# Side-chain changes in a minibinder against a zinc/iron-chelating domain protein

The target was a zinc/iron-chelating domain-containing protein from the PVC group of bacteria, possibly a single domain of it.

Target sequence: MLKTDNKWYREGLHFECTGCGDCCAGPEEGYIWITKKEIEFLAKHLGLSVEEVKKKHLNRIGRKYSIKEDKKTKDCIFLTRKKDGCRGCAVYPVRPNQCRTWPFWSFNLHTPDQWNMAAARCPGINRGKFYSFEEIEQIKNQKQWWDDN

Starting binder, 75 residues: QIPEYYSKKQQKKVRRIYRRLEKVAPKLTLREFAEELIDLSEKELELFKYILIASGSRASRRLLRFFNRMIHKNV

Folding the sequences together gives this model.
């Protein structure tokens, strides 16, 4: 019996963002890590220099950068409210890999219980687009932002 | 511990950080926690998490919550 054959999600999973915004929101502070290359993409999207992005939108934590949060709510500064009551990301096309790979993180995929906990926070989990086991593994393995500078 | 997977140097480095943070855990902020760990490699972070789980103390549980929040938002 192969280890991949024993993955509880081997039949695939469904996901589609509904615009709820909870993955980007407080009340707990946290980090959305962004690599040097991703900062370049963000800068181009915003029409700013890399240094302007670092000053205006990022906090430096040692050798890494994280996206700023609203001081009161602890929401990501790019979390926006749309007129229909939904929330979104003001920089959706250039989201850091951490955000782009949600919900297919190793942590959420570890057990069915962890996946169900994520689903309780994210209404798009188990809905919408079908992702095969192979697609899920590819997305999961894109998570290299910690050791990437 | 898994000595063969983690070098003696890595183990000493990570345990020193753990002991330092354990002493100050009640007063520690998430920013201070992140600054202490930010230069660790992914392997060294894995070892740090293992030490926290193995300890099971109240201080270690607080540090584990910080660890999860440091890794990514809303975990």
């Amino acid at each position: 019996m192969l280890k991949t054959d024993n993955k509880w999600y081997r039949e695939g999973l469904h996901f589609e963002c509904t615009g709820c915004g909870d993955c980007c929101a407080g009340p707990e502070e946290g980090y959305i890590w962004i690599t040097k290359k991703e900062i370049e993409f963000l800068a181009k999207h915003l029409g700013l220099s890399v240094e302007e992005v670092k000053k205006k939108h990022l906090n430096r934590i040692g050798r890494k950068y994280s996206i700023k949060e609203d001081k009161k709510t602890k929401d990501c500064i790019f979390l926006t409210r749309k007129k229909d009551g939904c929330r979104g990301c003001a920089v959706y096309p250039v989201r850091p890999n951490q955000c782009r790979t949600w919900p297919f993180w190793s942590f959420n995929l570890h057990t069915p219980d962890q996946w169900n906990m994520a689903a309780a926070r994210c209404p798009g989990i188990n809905r919408g687009k079908f992702y095969s086991f192979e697609e899920i593994e590819q997305i999961k393995n894109q998570k290299q932002w910690w050791d990437d500078n | 511990q898994i000595p063969e997977y983690y070098s003696k140097k890595q183990q000493k480095k990570v345990r020193r950080i753990y002991r330092r943070l354990e002493k100050v855990a009640p007063k520690l902020t998430l920013r201070e926690f992140a600054e202490e760990l930010i230069d660790l490699s992914e392997k060294e972070l894995e070892l740090f998490k293992y030490i926290l789980i193995a300890s099971g103390s109240r201080a270690s549980r607080r540090l584990l919550r910080f660890f999860n929040r440091m890794i990514h938002k809303n975990v």

The site combined aromatic target residues (Y31, W33, W105, W146) with charged ones (E28, R63, E69). The binder's second helix lay against target Y31, W33 and I61, while its tail reached target C23 and W105.

All structures and binding effects here were computed predictions, not measurements. Each variant was compared with the parent sequence, the best design up to that point, and its changes were dropped unless noted.

## L to T at position 30, R to M at 31, S to T at 41

Together, these changes were predicted to weaken binding greatly. Binder L30 had rested against target E29 and Y31, binder R31 had hydrogen-bonded to the target's R60 backbone, and binder S41 was peripheral. The variant could not be placed reliably, and no single change could be blamed.

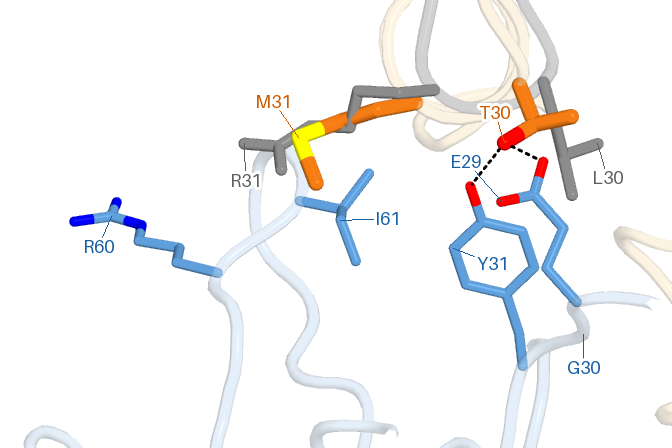
L to T at position 30 and R to M at 31 near target E29, Y31, R60 and I61, with old side chains gray, new ones orange and target residues blue. Here and below, any dashes link polar atoms that lie close in one sampled model; the discussion ignores those that don't recur across predictions.

## R to W at position 31

Against the parent sequence, R to W at position 31 came out weaker in predicted binding. Tryptophan kept the contact with target I61 but lost the hydrogen bond to the R60 backbone, suggesting that arginine's long reach and polar tip mattered.

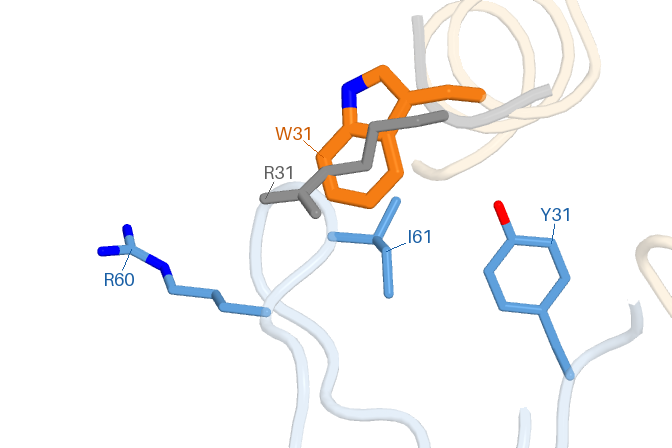
R to W at position 31, with target Y31, R60 and I61.

## A to I at position 34

A to I at position 34 did essentially nothing to predicted binding. Isoleucine added target W33 to alanine's contact with Y31, but binder M70 and K73 lost contacts with Y31, possibly offsetting the gain.

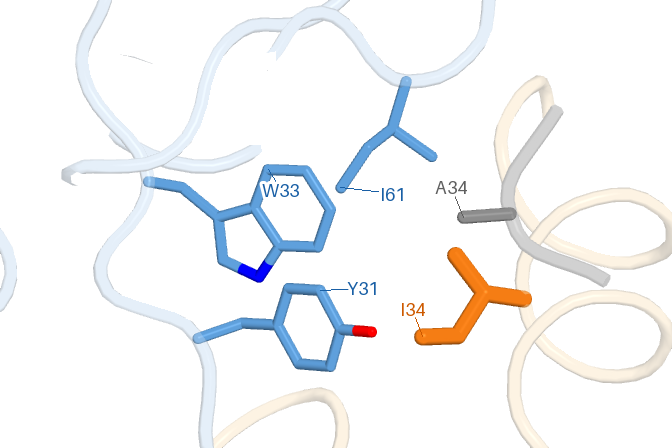
A to I at position 34, with target Y31, W33 and I61.

## L to Y at position 30

Bearing L to Y at position 30, the binder was predicted to bind far less strongly. No dependable arrangement emerged. Leucine's place against target E29 and Y31 may not have suited a rigid, hydroxyl-bearing ring.

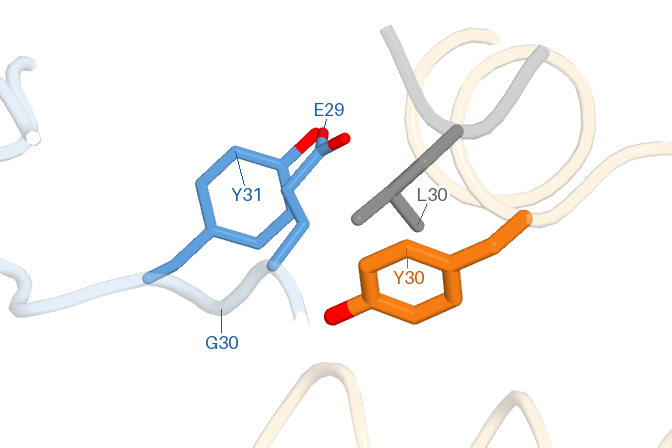
L to Y at position 30, with target E29, G30 and Y31.

## I to D at position 71, K to F at 73

This pair appeared unfavorable to predicted binding. Where binder I71 had made only slight contact, aspartate formed a salt bridge with target K143. Phenylalanine met target C23, W102 and W105, but lysine's salt bridge to target E69 and hydrogen bonds to the E28 and K74 backbones disappeared. The binder also shifted, perhaps for want of that polar anchor.

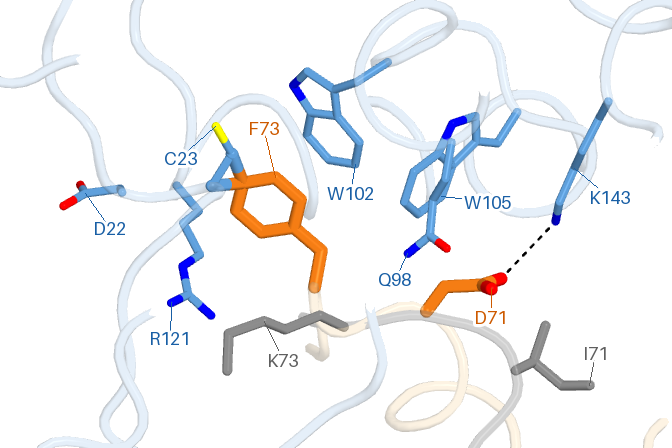
I to D at position 71 and K to F at 73, with target C23, Q98, W102, W105 and K143.

## I to V at position 38, E to G at 42

These changes had no clear effect on predicted binding. The shorter valine kept target W33 and I61 but gave up K64 and W146. Glycine retained a backbone hydrogen bond to target D147 while removing a negative charge beside it, so loss and relief may have cancelled.

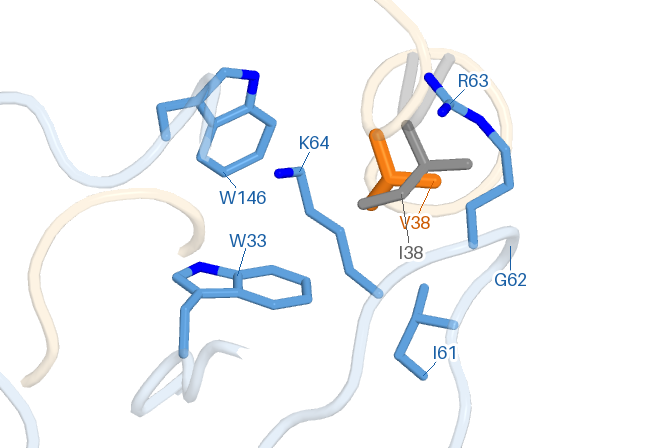
I to V at position 38, with target W33, I61, K64 and W146.

## A to F at position 34, I to V at 38, R to K at 69

Against the parent sequence, this combination was far weaker in predicted binding. No credible complex was obtained. Phenylalanine may have crowded target Y31 where alanine had fitted, but the changes at binder I38 and at binder R69, the salt-bridge partner of target E28, could also have contributed.

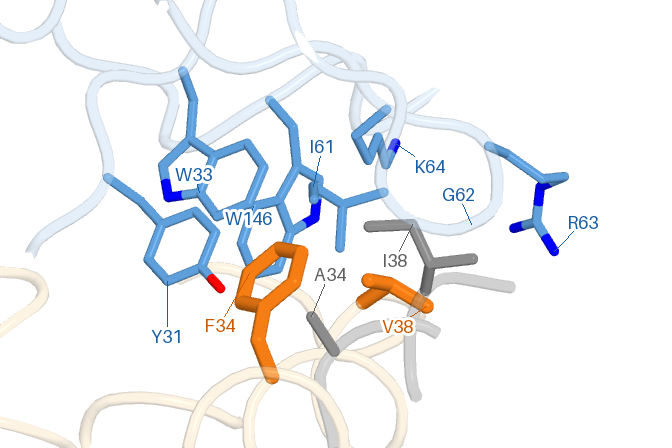
A to F at position 34 and I to V at 38, with target Y31, W33, I61 and W146.

## K to Q at position 49

K to Q at position 49 improved predicted binding and was carried forward. Lysine had lacked a lasting target contact, whereas glutamine settled against target F107. A neutral amide probably suited this aromatic surface better than a charge did.

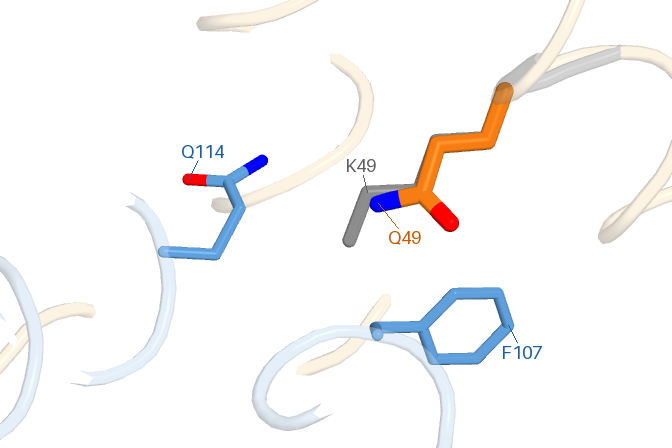
K to Q at position 49, with target F107 and Q114 and the old binder overlaid on the new pose.

## F to I at position 67, R to K at 69

Bearing these changes, the binder was predicted to bind much less strongly. Binder F67 had lain against target F107, and isoleucine lost that contact. Lysine preserved arginine's interactions with target E28 and Y31, making the missing ring the likelier cause, although neither change was tested alone.

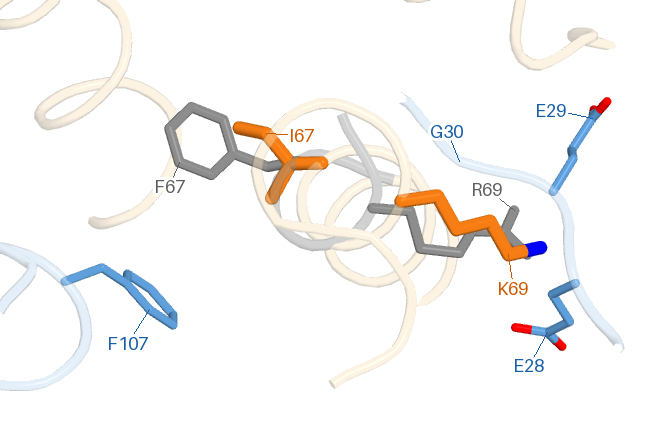
F to I at position 67 and R to K at 69, with target E28, E29 and F107.

## N to D at position 68

N to D at position 68 seemed inconsequential for predicted binding. Asparagine had no persistent partner, and aspartate only grazed target M117 and R121, as expected at the edge of an interface.

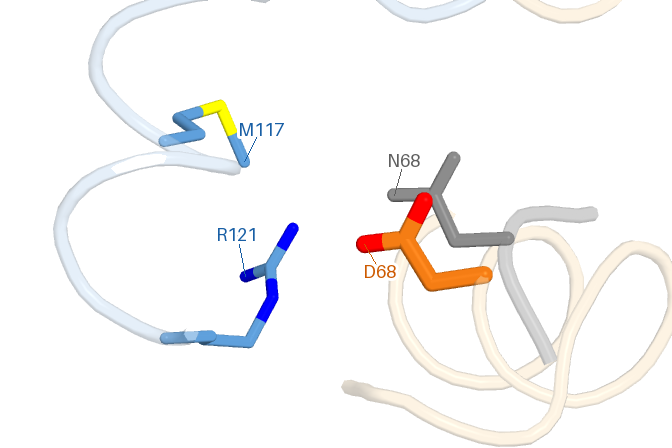
N to D at position 68, with target M117 and R121.

## L to K at position 45

L to K at position 45 weakened predicted binding. Leucine had bridged target F107 and W146, whereas lysine touched only W146, and binder L40 lost its backbone hydrogen bond to that residue. A charge was probably a poor fit between these rings.

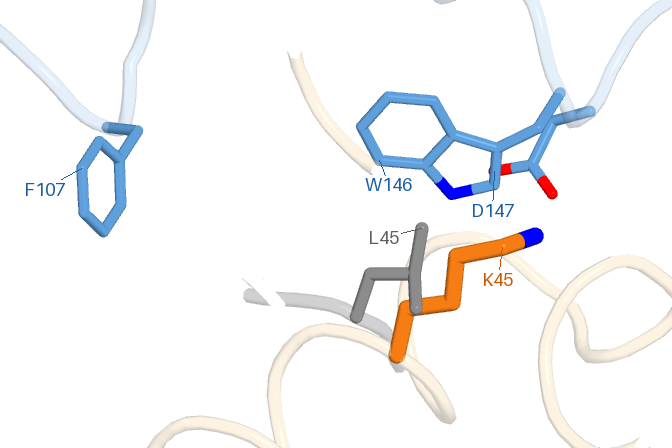
L to K at position 45, with target F107, W146 and D147.

## R to L at position 69

R to L at position 69 was about equivalent to the parent sequence in predicted binding. Leucine kept the contact with target E28 and the backbone hydrogen bond with Y31. The lost salt bridge to E28 was apparently dispensable.

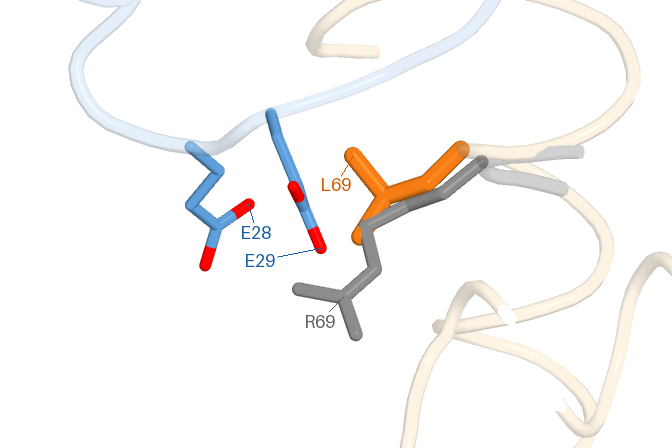
R to L at position 69, with target E28 and E29.

## L to G at position 30, L to F at 40

The predicted effect of this pair was to reduce binding. Glycine left target E29 and only brushed Y31, and it may also have loosened the helix. Phenylalanine kept leucine's backbone hydrogen bond to target W146, so suspicion fell mainly on position 30.

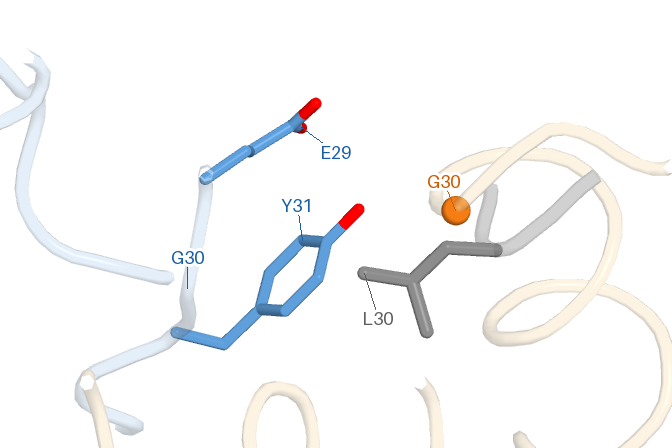
L to G at position 30, with target E29, G30 and Y31.

## A to L at position 34, Y to F at 50

Bearing both changes, the binder was predicted to bind less strongly. Leucine reached beyond target Y31 to W33 and I61, and phenylalanine met target H110 and T111, where tyrosine had only skimmed H110. However, binder R31 lost its hold on target R60 and I61, possibly displaced by the leucine.

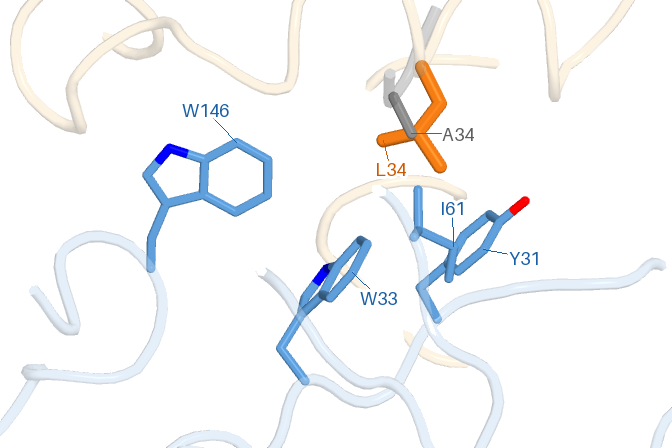
A to L at position 34, with target Y31, W33, I61 and W146.

## E to K at position 36, I to F at 71

This pair appeared favorable to predicted binding, and both changes were kept. Binder I71 had touched target W105 and F107. Phenylalanine added W33, W145 and W146 while keeping the backbone hydrogen bond to Q98. Position 36 had no stable contact before or after, so a better-filled aromatic pocket was the likely, though not isolated, explanation.

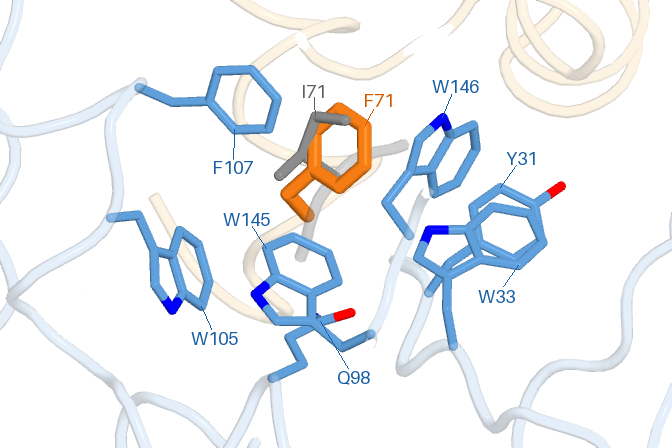
I to F at position 71, with target W33, Q98, W105, F107, W145 and W146.

## R to E at position 58, N to D at 68

These changes weakened predicted binding. Binder D68 formed a salt bridge with target R121, unlike the marginal asparagine, but binder E42 and L45 lost contact with target F107. Position 58 stayed clear of the target, and the local contacts did not explain the decline.

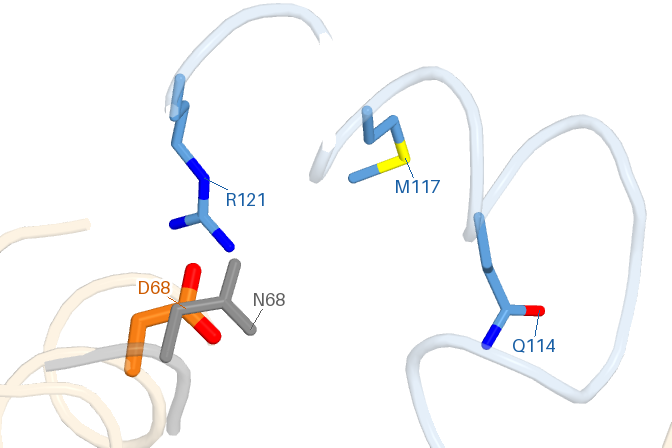
N to D at position 68, with target Q114, M117 and R121.

## L to I at position 45, Q to L at 49, N to L at 74

Against the parent sequence, this variant was weaker in predicted binding. Binder I45 kept target W146 but lost F107, and binder L49 could not make the hydrogen bond that glutamine had by then formed with the F107 backbone. Position 74 traded target D22 for C23 and W102. The looser grip on F107 was a plausible cause.

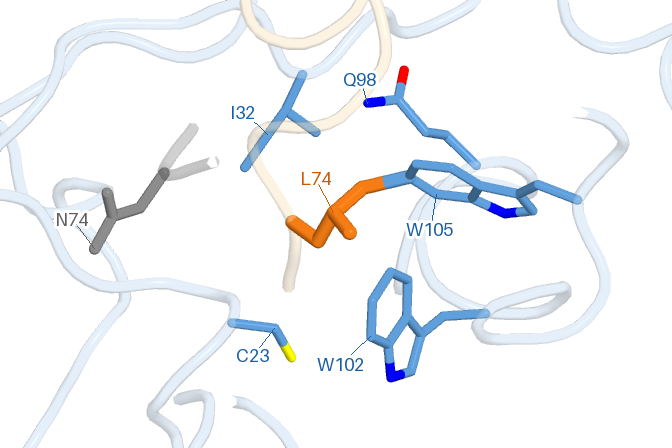
N to L at position 74, with target C23, W102 and W105 and the old binder overlaid on the new pose.

## E to Q at position 42, F to L at 66, R to H at 69

The predicted effect of these changes was to improve binding, and all were kept. Glutamine retained hydrogen bonds to target S106 and D147 and, despite losing contact with F107 and K143, removed the negative charge beside D147. Histidine replaced salt bridges to target E28 and E29 with a hydrogen bond to E28, keeping the backbone interactions. Position 66 remained outside the interface. Reduced repulsion may have helped, but the contributions were not separated.

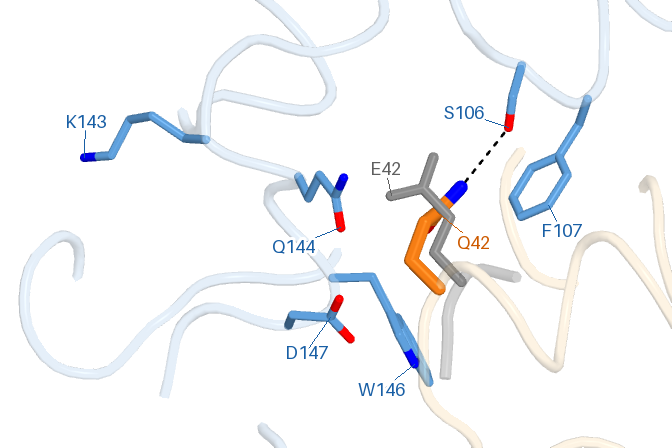
E to Q at position 42, with target S106, F107, K143 and D147.

## What the target favored

The last variant was the best overall, with a confidently modelled interface and far better predicted binding than the start. It carried K36, Q42, Q49, L66, H69 and F71.

Final binder: QIPEYYSKKQQKKVRRIYRRLEKVAPKLTLREFAEKLIDLSQKELELFQYILIASGSRASRRLLRLFNHMFHKNV

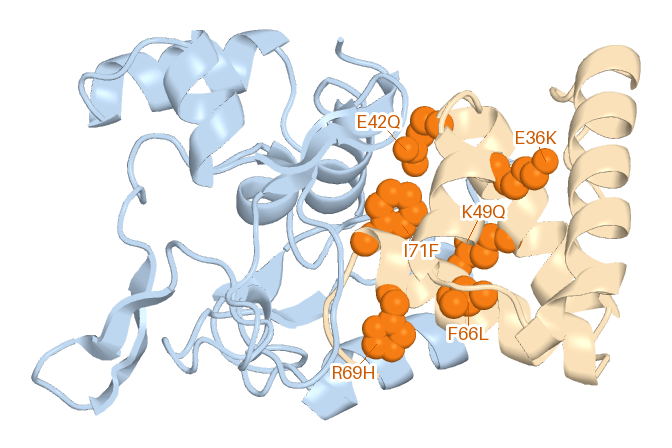
The final complex, with the target pale blue, the binder pale orange and side chains differing from the start as orange spheres.

The predictions favored covering the target's aromatic surface, with binder F71 among the tryptophans and binder L45, Q49 and F67 around target F107. Along the second helix, they favored binder L30 against target Y31 and binder R31 reaching the target's R60 backbone. Among polar contacts, the best design kept binder K73 paired with target E69 and placed neutral Q42 beside target D147. Position 69 did not need a charge.

The predictions argued against tyrosine at binder position 30, tryptophan at 31 and lysine at 45. Evidence from combined changes also discouraged shrinking position 30, placing leucine or phenylalanine at 34, and replacing F67 or K73. Added bulk or a new salt bridge tended not to pay when established contacts were lost.